Student: The target is a DUF6221 family protein from Terrabacter: MRGLSEFVLARATDDEELARQYGDPGSLTSGLDWAMDVNRRVLEVDPSRLVAECEAKRRIVAEFVDAVSNYEVNVGPEGEVTRLAFVLRALALPYADHPDYQSEWRI

The starting binder is an antibody Fv: VH: QVQLQQSGPDVVRPGVSVKISCKGSGYTFTDHEMHWVKQSHAKSLEWIGVIDLPEDEIKYNQKFKGKAAITVDKSSSTAYLELARLTSEDSAIYYCASAFFLGGMNYWGQGTSVTVSS VL: DIVLTQSPATLSVTPGDSVSLSCRASQTILPVLHWYQQKSHESPRLLIKYASRLVSGIPSRFSGSGSGTDFTLSINSVETEDFGMYFCQQSLFYPDTFGAGTKLELK

Folding the sequences together gives this model.
């Protein structure tokens, strides 16, 4: 479970770094390069939406960390940790091709 | 009452290997992670790796891949760190430490001094 | 790897002084930051886990705060047994990393 939270955060960090390269307000050409790559079957996505999605993933991981910390000091239930771990496994699924992905995480 | 007891100090020649033991008692050994940490006088603390006993998984710091091997004997509640092809840069104090999940290392062994002498 | 930068490197104080030690992370580590004390010829001792949770048996003059990238360990009214090294450590991202330490010493 520790590796799962790290994996999701690392993937969100990678995606946000990429999105910010193309989302720079002074880089109009970068945005157009995303839209013009039709031969590679890419989806057109607003870079600012990708940044927002990465922030949402980080907030979900933060809830899992909070549940773990509460359970460790006996003020929160184990069931909350287990449920949020399942949510993290769902968040990890889009990254299943990443070499650090663990097959045990697949839902 | 929790205790991590490490094997005693080693003075060895360059090029040999050493194996350090760490025996846990006073807690449920298989419910915790066991970490290995290096402390040299020239550097602070360096994380070597961990065995996650609940998930039966080992992770290494990339810096120590090929240098360190972590193993465990669950029946004796003992973890091991093997260091290969020692050089003077491997001279340090090596600690085992237990942790629960994302939490801090709440119990530490007494440390094992390894001195590589030419 | 996450870099933890501790400041100051050395802090010279008189018993009874109140002090703060800083640890800054190269990216957000949520509150998954832990503080250790190491006295001469001893193993490290966990003081604070998850940035602010005091470990059982640690004196209440120790406290921690912070989240994200900026963390503080505070000692209210330093006692002579408090002199030694203080390390921060993060366990959110592999590899775990430690700060270089702050030495707390008698003025």

How does it sit?

Tutor: The structures and all changes in binding are predictions, not measurements. Numbering runs sequentially along each chain. The antibody lies across two helical stretches of the target. On one, heavy-chain Glu33 and light-chain Asp96 form salt bridges with Arg2, while CDR-L3 covers Glu6 and Leu9. On the other, CDR-H3 meets Val68, Tyr71 and Glu72, and light-chain Lys49 and Tyr50 make polar contacts with Glu72.

Student: Would you estimate that light-chain F93M strengthens, weakens or preserves binding?

Tutor: Strengthens, by this estimate. In CDR-L3, methionine keeps phenylalanine's contacts with target Glu6 and Leu9 and also reaches Ala10. A flexible chain may follow the helix better than a rigid ring. This becomes the baseline.

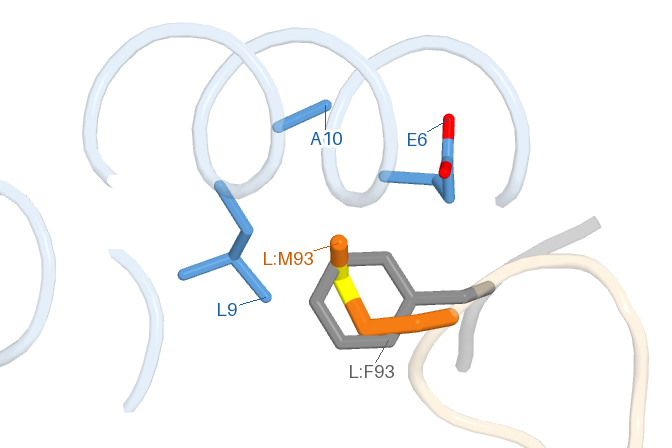
Light-chain F93M is shown by target Glu6, Leu9 and Ala10, with the old side chain gray, the new orange and the target residues blue. In every panel, a dashed line is a polar contact in that particular model; some don't hold up in repeat predictions, and the text doesn't count them.

Student: How do heavy-chain F101I and light-chain P31K together alter the interaction?

Tutor: The predicted interaction is enhanced. Ile101 in CDR-H3 keeps target Val68 but leaves Met1 and Tyr71. In CDR-L1, where proline had no lasting contact, Lys31 lies against target Val65, pairs with Asp66 and hydrogen-bonds to Ser69. Both mutations join the baseline, though neither can be credited alone.

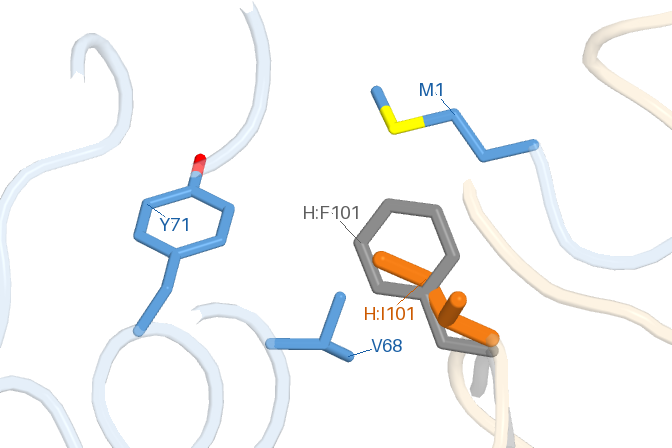
Heavy-chain F101I is shown by target Met1, Val68 and Tyr71.

Student: Does light-chain R53S make the binder less effective?

Tutor: No, about equally effective in the prediction. This CDR-L2 arginine hydrogen-bonds to target Ser69 and Asn70, whereas serine only grazes Val73. Those bonds seem dispensable, but the baseline stands.

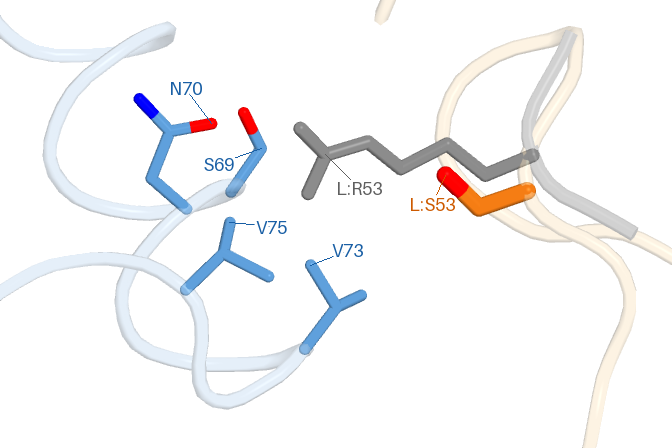
Light-chain R53S is shown by target Ser69, Asn70, Val73 and Val75.

Student: What is your estimate for heavy-chain G103N with light-chain D96E?

Tutor: Binding weakens greatly, by this estimate, so neither is kept. Asn103 presses on target Glu72, which glycine hardly reached, and light-chain Tyr50 loses its hydrogen bond there. Glu96 retains the salt bridge to target Arg2. Either larger side chain could be crowding its site.

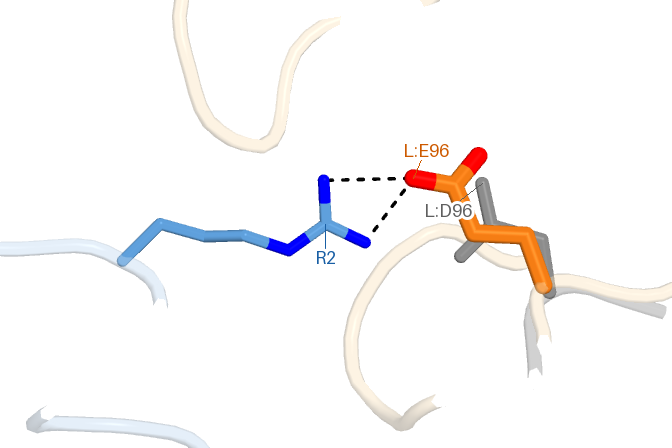
Light-chain D96E is shown by target Arg2.

Student: How does light-chain L30F alter the interaction?

Tutor: It leaves the predicted interaction essentially unaltered. Leucine in CDR-L1 touches target Val61 and Ala62, and phenylalanine adds Leu9, Arg58 and Val65. The wider contact brings no evident benefit, so leucine stays.

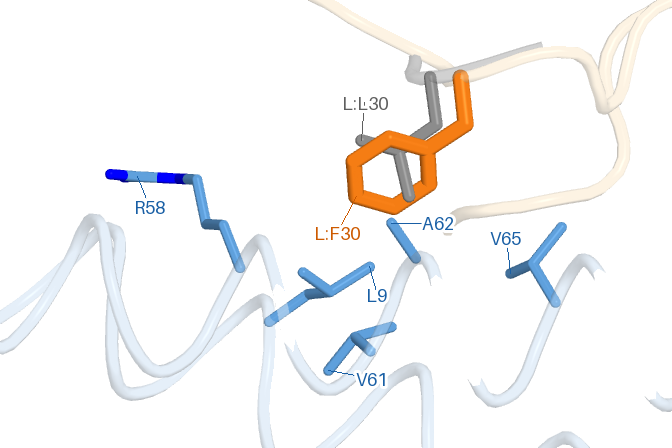
Light-chain L30F is shown by target Leu9, Arg58, Val61, Ala62 and Val65.

Student: Does light-chain Y94W make it less effective?

Tutor: No, predicted binding is similar. Both rings rest against target Arg2 and Glu6, although tryptophan loses this CDR-L3 position's backbone hydrogen bond to Glu6. Tyrosine remains.

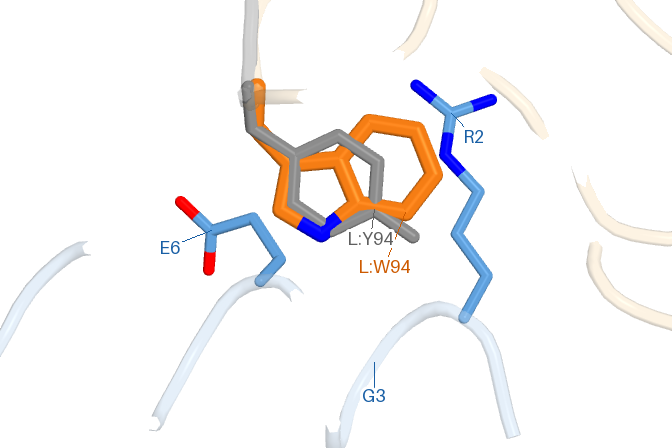
Light-chain Y94W is shown by target Arg2, Gly3 and Glu6.

Student: Would heavy-chain I101F with light-chain M93F strengthen, weaken or preserve binding?

Tutor: Weaken it, by this estimate. Phe101 regains target Met1, while Phe93 loses target Ala10. That fits methionine's earlier advantage but does not isolate position 101. Both reversions are dropped.

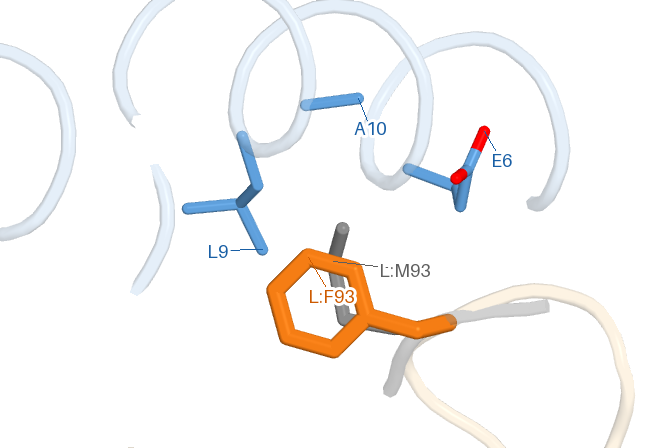
Light-chain M93F is shown by target Glu6, Leu9 and Ala10.

Student: What does light-chain Y94F do to the interaction?

Tutor: The computed interaction hardly changes. Phenylalanine still covers target Arg2 and Glu6, without the backbone hydrogen bond. Tyrosine stays, though its hydroxyl appears unnecessary here.

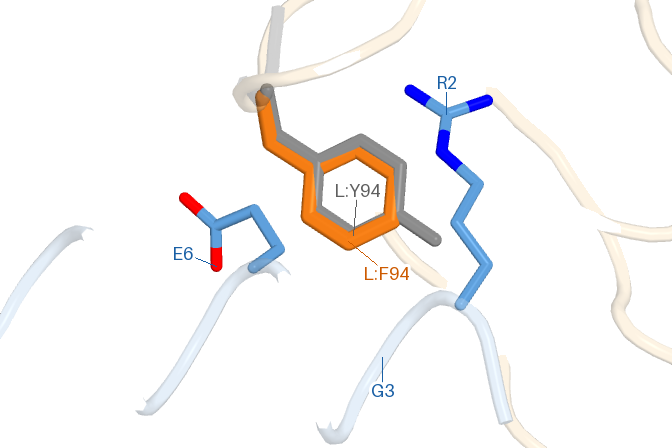
Light-chain Y94F is shown by target Arg2, Gly3 and Glu6.

Student: Is a variant with heavy-chain E57S and I101L less effective?

Tutor: No, it is predicted to bind about as well. Ser57 in CDR-H2 removes a negative charge near target Glu104, and Leu101 reaches beyond target Val68 to Met1 and Tyr71. Losses elsewhere, including light-chain Met93's contact with target Glu6, may offset this. Neither is kept.

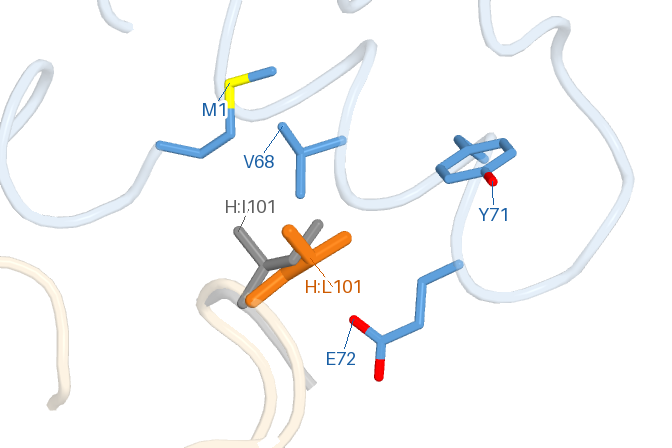
Heavy-chain I101L is shown by target Met1, Val68, Tyr71 and Glu72.

Student: What is your estimate for light-chain K31I?

Tutor: It roughly preserves binding, by this estimate. Isoleucine keeps target Val65 but gives up the Asp66 salt bridge and Ser69 hydrogen bond. Such polar contacts compete with water and may yield little net gain. Lysine remains.

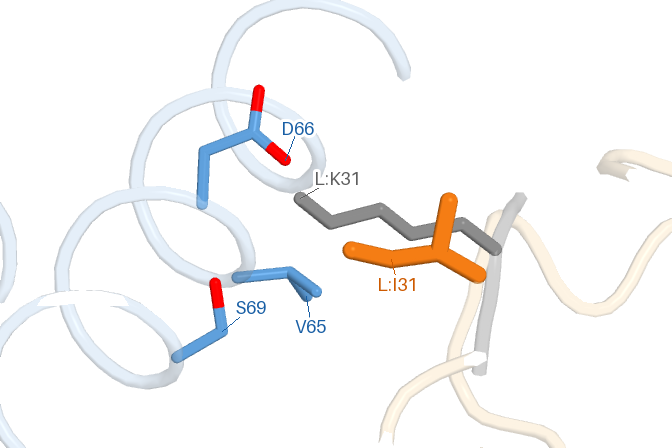
Light-chain K31I is shown by target Val65, Asp66 and Ser69.

Student: How does heavy-chain G103T alter the interaction?

Tutor: The predicted interaction is diminished. Like asparagine earlier, threonine puts a side chain against target Glu72, which glycine only brushes. This lone mutation suggests that CDR-H3 needs glycine's small size or backbone freedom here, and glycine stays.

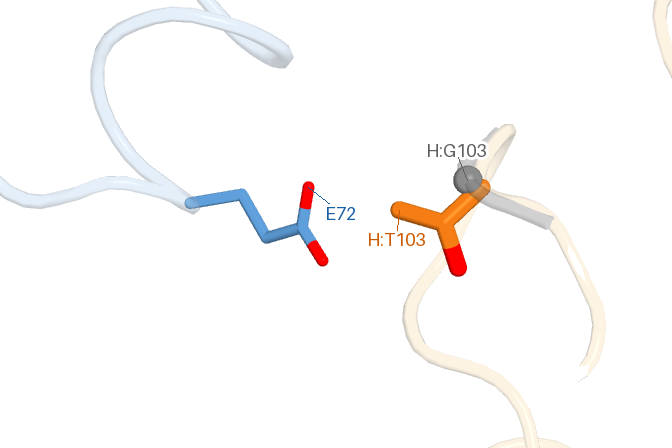
Heavy-chain G103T is shown by target Glu72.

Student: Does light-chain R53V make it less effective?

Tutor: No, about equally effective, as modelled. Valine holds on to target Val73 without arginine's hydrogen bonds to Ser69 and Asn70, again suggesting a tolerant position. The baseline is unchanged.

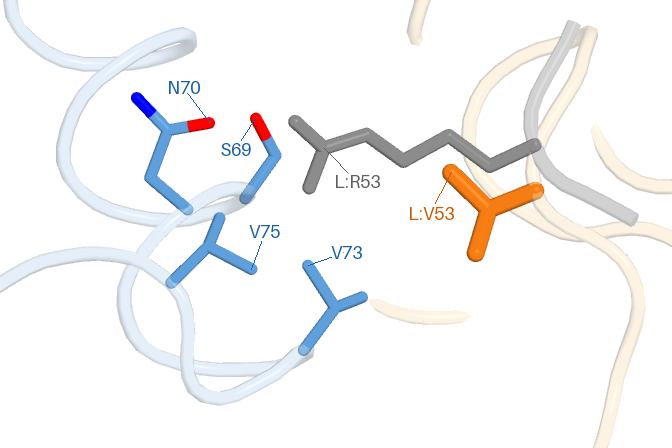
Light-chain R53V is shown by target Ser69, Asn70, Val73 and Val75.

Student: Would heavy-chain F100T strengthen, weaken or preserve binding?

Tutor: Strengthen it, by this estimate. Threonine gives up the ring's contact with target Tyr71 but keeps Glu72. Next door, heavy-chain Ile101 gains contact with target Met1 and a backbone hydrogen bond to Glu72. The smaller residue may let CDR-H3 settle more closely. This variant becomes the baseline.

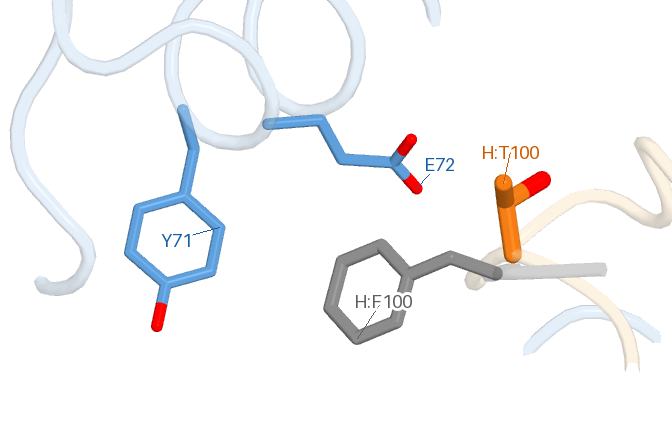
Heavy-chain F100T is shown by target Tyr71 and Glu72.

Student: How do heavy-chain I101L and light-chain Y94F alter the interaction?

Tutor: It is predicted to diminish. Leu101 loses target Met1, Tyr71 and the backbone bond to Glu72, while Phe94 loses the backbone bond to target Glu6. Both appeared in neutral variants earlier, so the combination or the new Thr100 neighbour may matter. Neither carries forward.

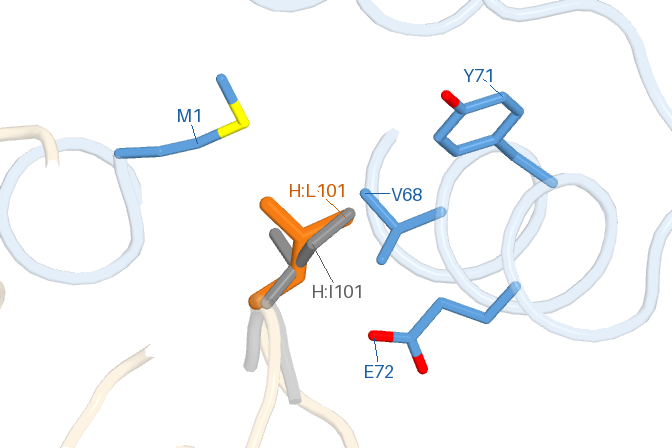
Heavy-chain I101L is shown by target Met1, Val68, Tyr71 and Glu72.

Student: Do heavy-chain K59N and T100K make it less effective?

Tutor: Yes, far less effective in the prediction. Asn59 in CDR-H2 loses lysine's salt bridge to target Asp100. Lys100 still touches target Glu72, but heavy-chain Ile101 loses its bond there and its contacts with target Val68 and Tyr71. Either mutation could be responsible, and both are dropped.

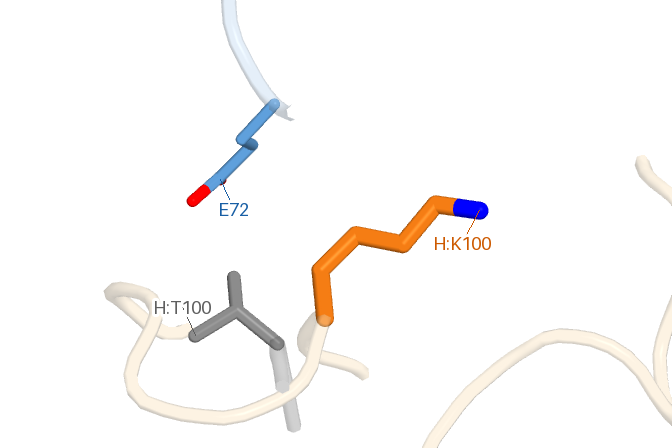
Heavy-chain T100K is shown by target Glu72.

Student: What is your estimate for light-chain K31L?

Tutor: Predicted binding is about the same. Like isoleucine, leucine retains target Val65 without the salt bridge to Asp66, so the charge seems optional. Lysine stays.

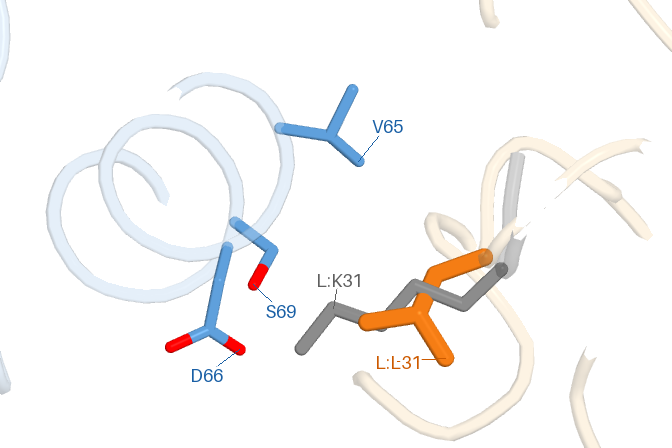
Light-chain K31L is shown by target Val65, Asp66 and Ser69.

Student: How do heavy-chain T100I and light-chain Y94R alter the interaction?

Tutor: The predicted interaction is sharply diminished. Ile100 scarcely reaches target Glu72, where threonine rested. Arg94 keeps tyrosine's contacts but brings positive charge beside target Arg2. Repulsion and a looser CDR-H3 are both plausible causes, and neither mutation is kept.

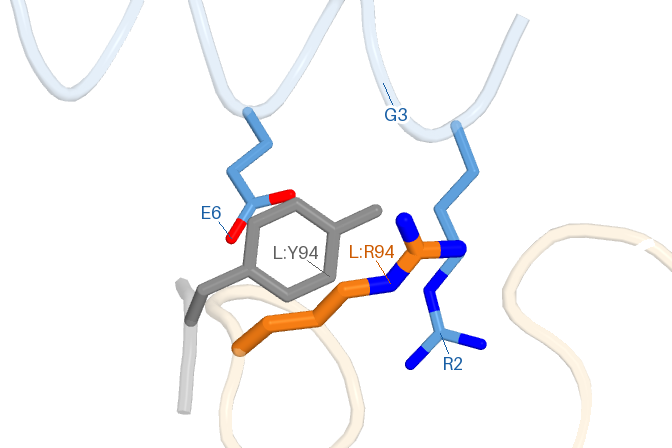
Light-chain Y94R is shown by target Arg2, Gly3 and Glu6.

Student: Which design is best overall?

Tutor: The one with heavy-chain F100T and F101I plus light-chain P31K and F93M. It is predicted to bind far better than the start, with a confidently modelled interface: VH: QVQLQQSGPDVVRPGVSVKISCKGSGYTFTDHEMHWVKQSHAKSLEWIGVIDLPEDEIKYNQKFKGKAAITVDKSSSTAYLELARLTSEDSAIYYCASATILGGMNYWGQGTSVTVSS VL: DIVLTQSPATLSVTPGDSVSLSCRASQTILKVLHWYQQKSHESPRLLIKYASRLVSGIPSRFSGSGSGTDFTLSINSVETEDFGMYFCQQSLMYPDTFGAGTKLELK

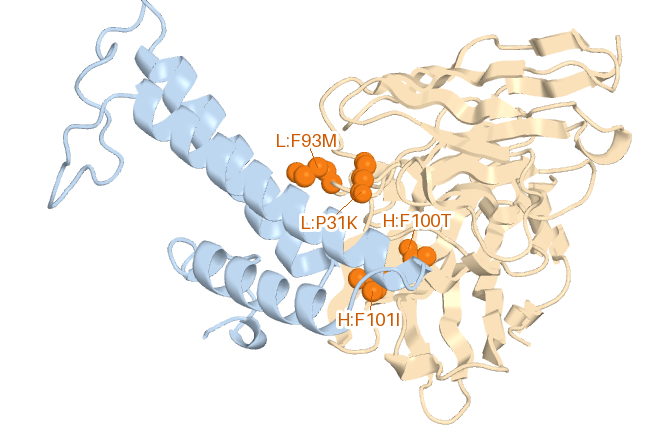
The final complex shows the target in pale blue, the binder in pale orange and the mutated side chains as orange spheres.

Student: What does this target want from a binder?

Tutor: Around target Arg2 through Ala10, the predictions favor a light chain with flexible Met93, an aromatic residue at 94 and Asp96 paired with Arg2. Around target Val68 through Glu72, they favor compact Thr100, hydrophobic Ile101 and Gly103 on the heavy chain, with light-chain Lys49 and Tyr50 engaging Glu72. Light-chain positions 30, 31 and 53 tolerate the replacements tried.

They argue against adding a side chain at heavy-chain 103. Less certainly, because the mutations came in pairs, they discourage positive charge at light-chain 94, lysine or isoleucine at heavy-chain 100, and breaking the salt bridge between heavy-chain Lys59 and target Asp100.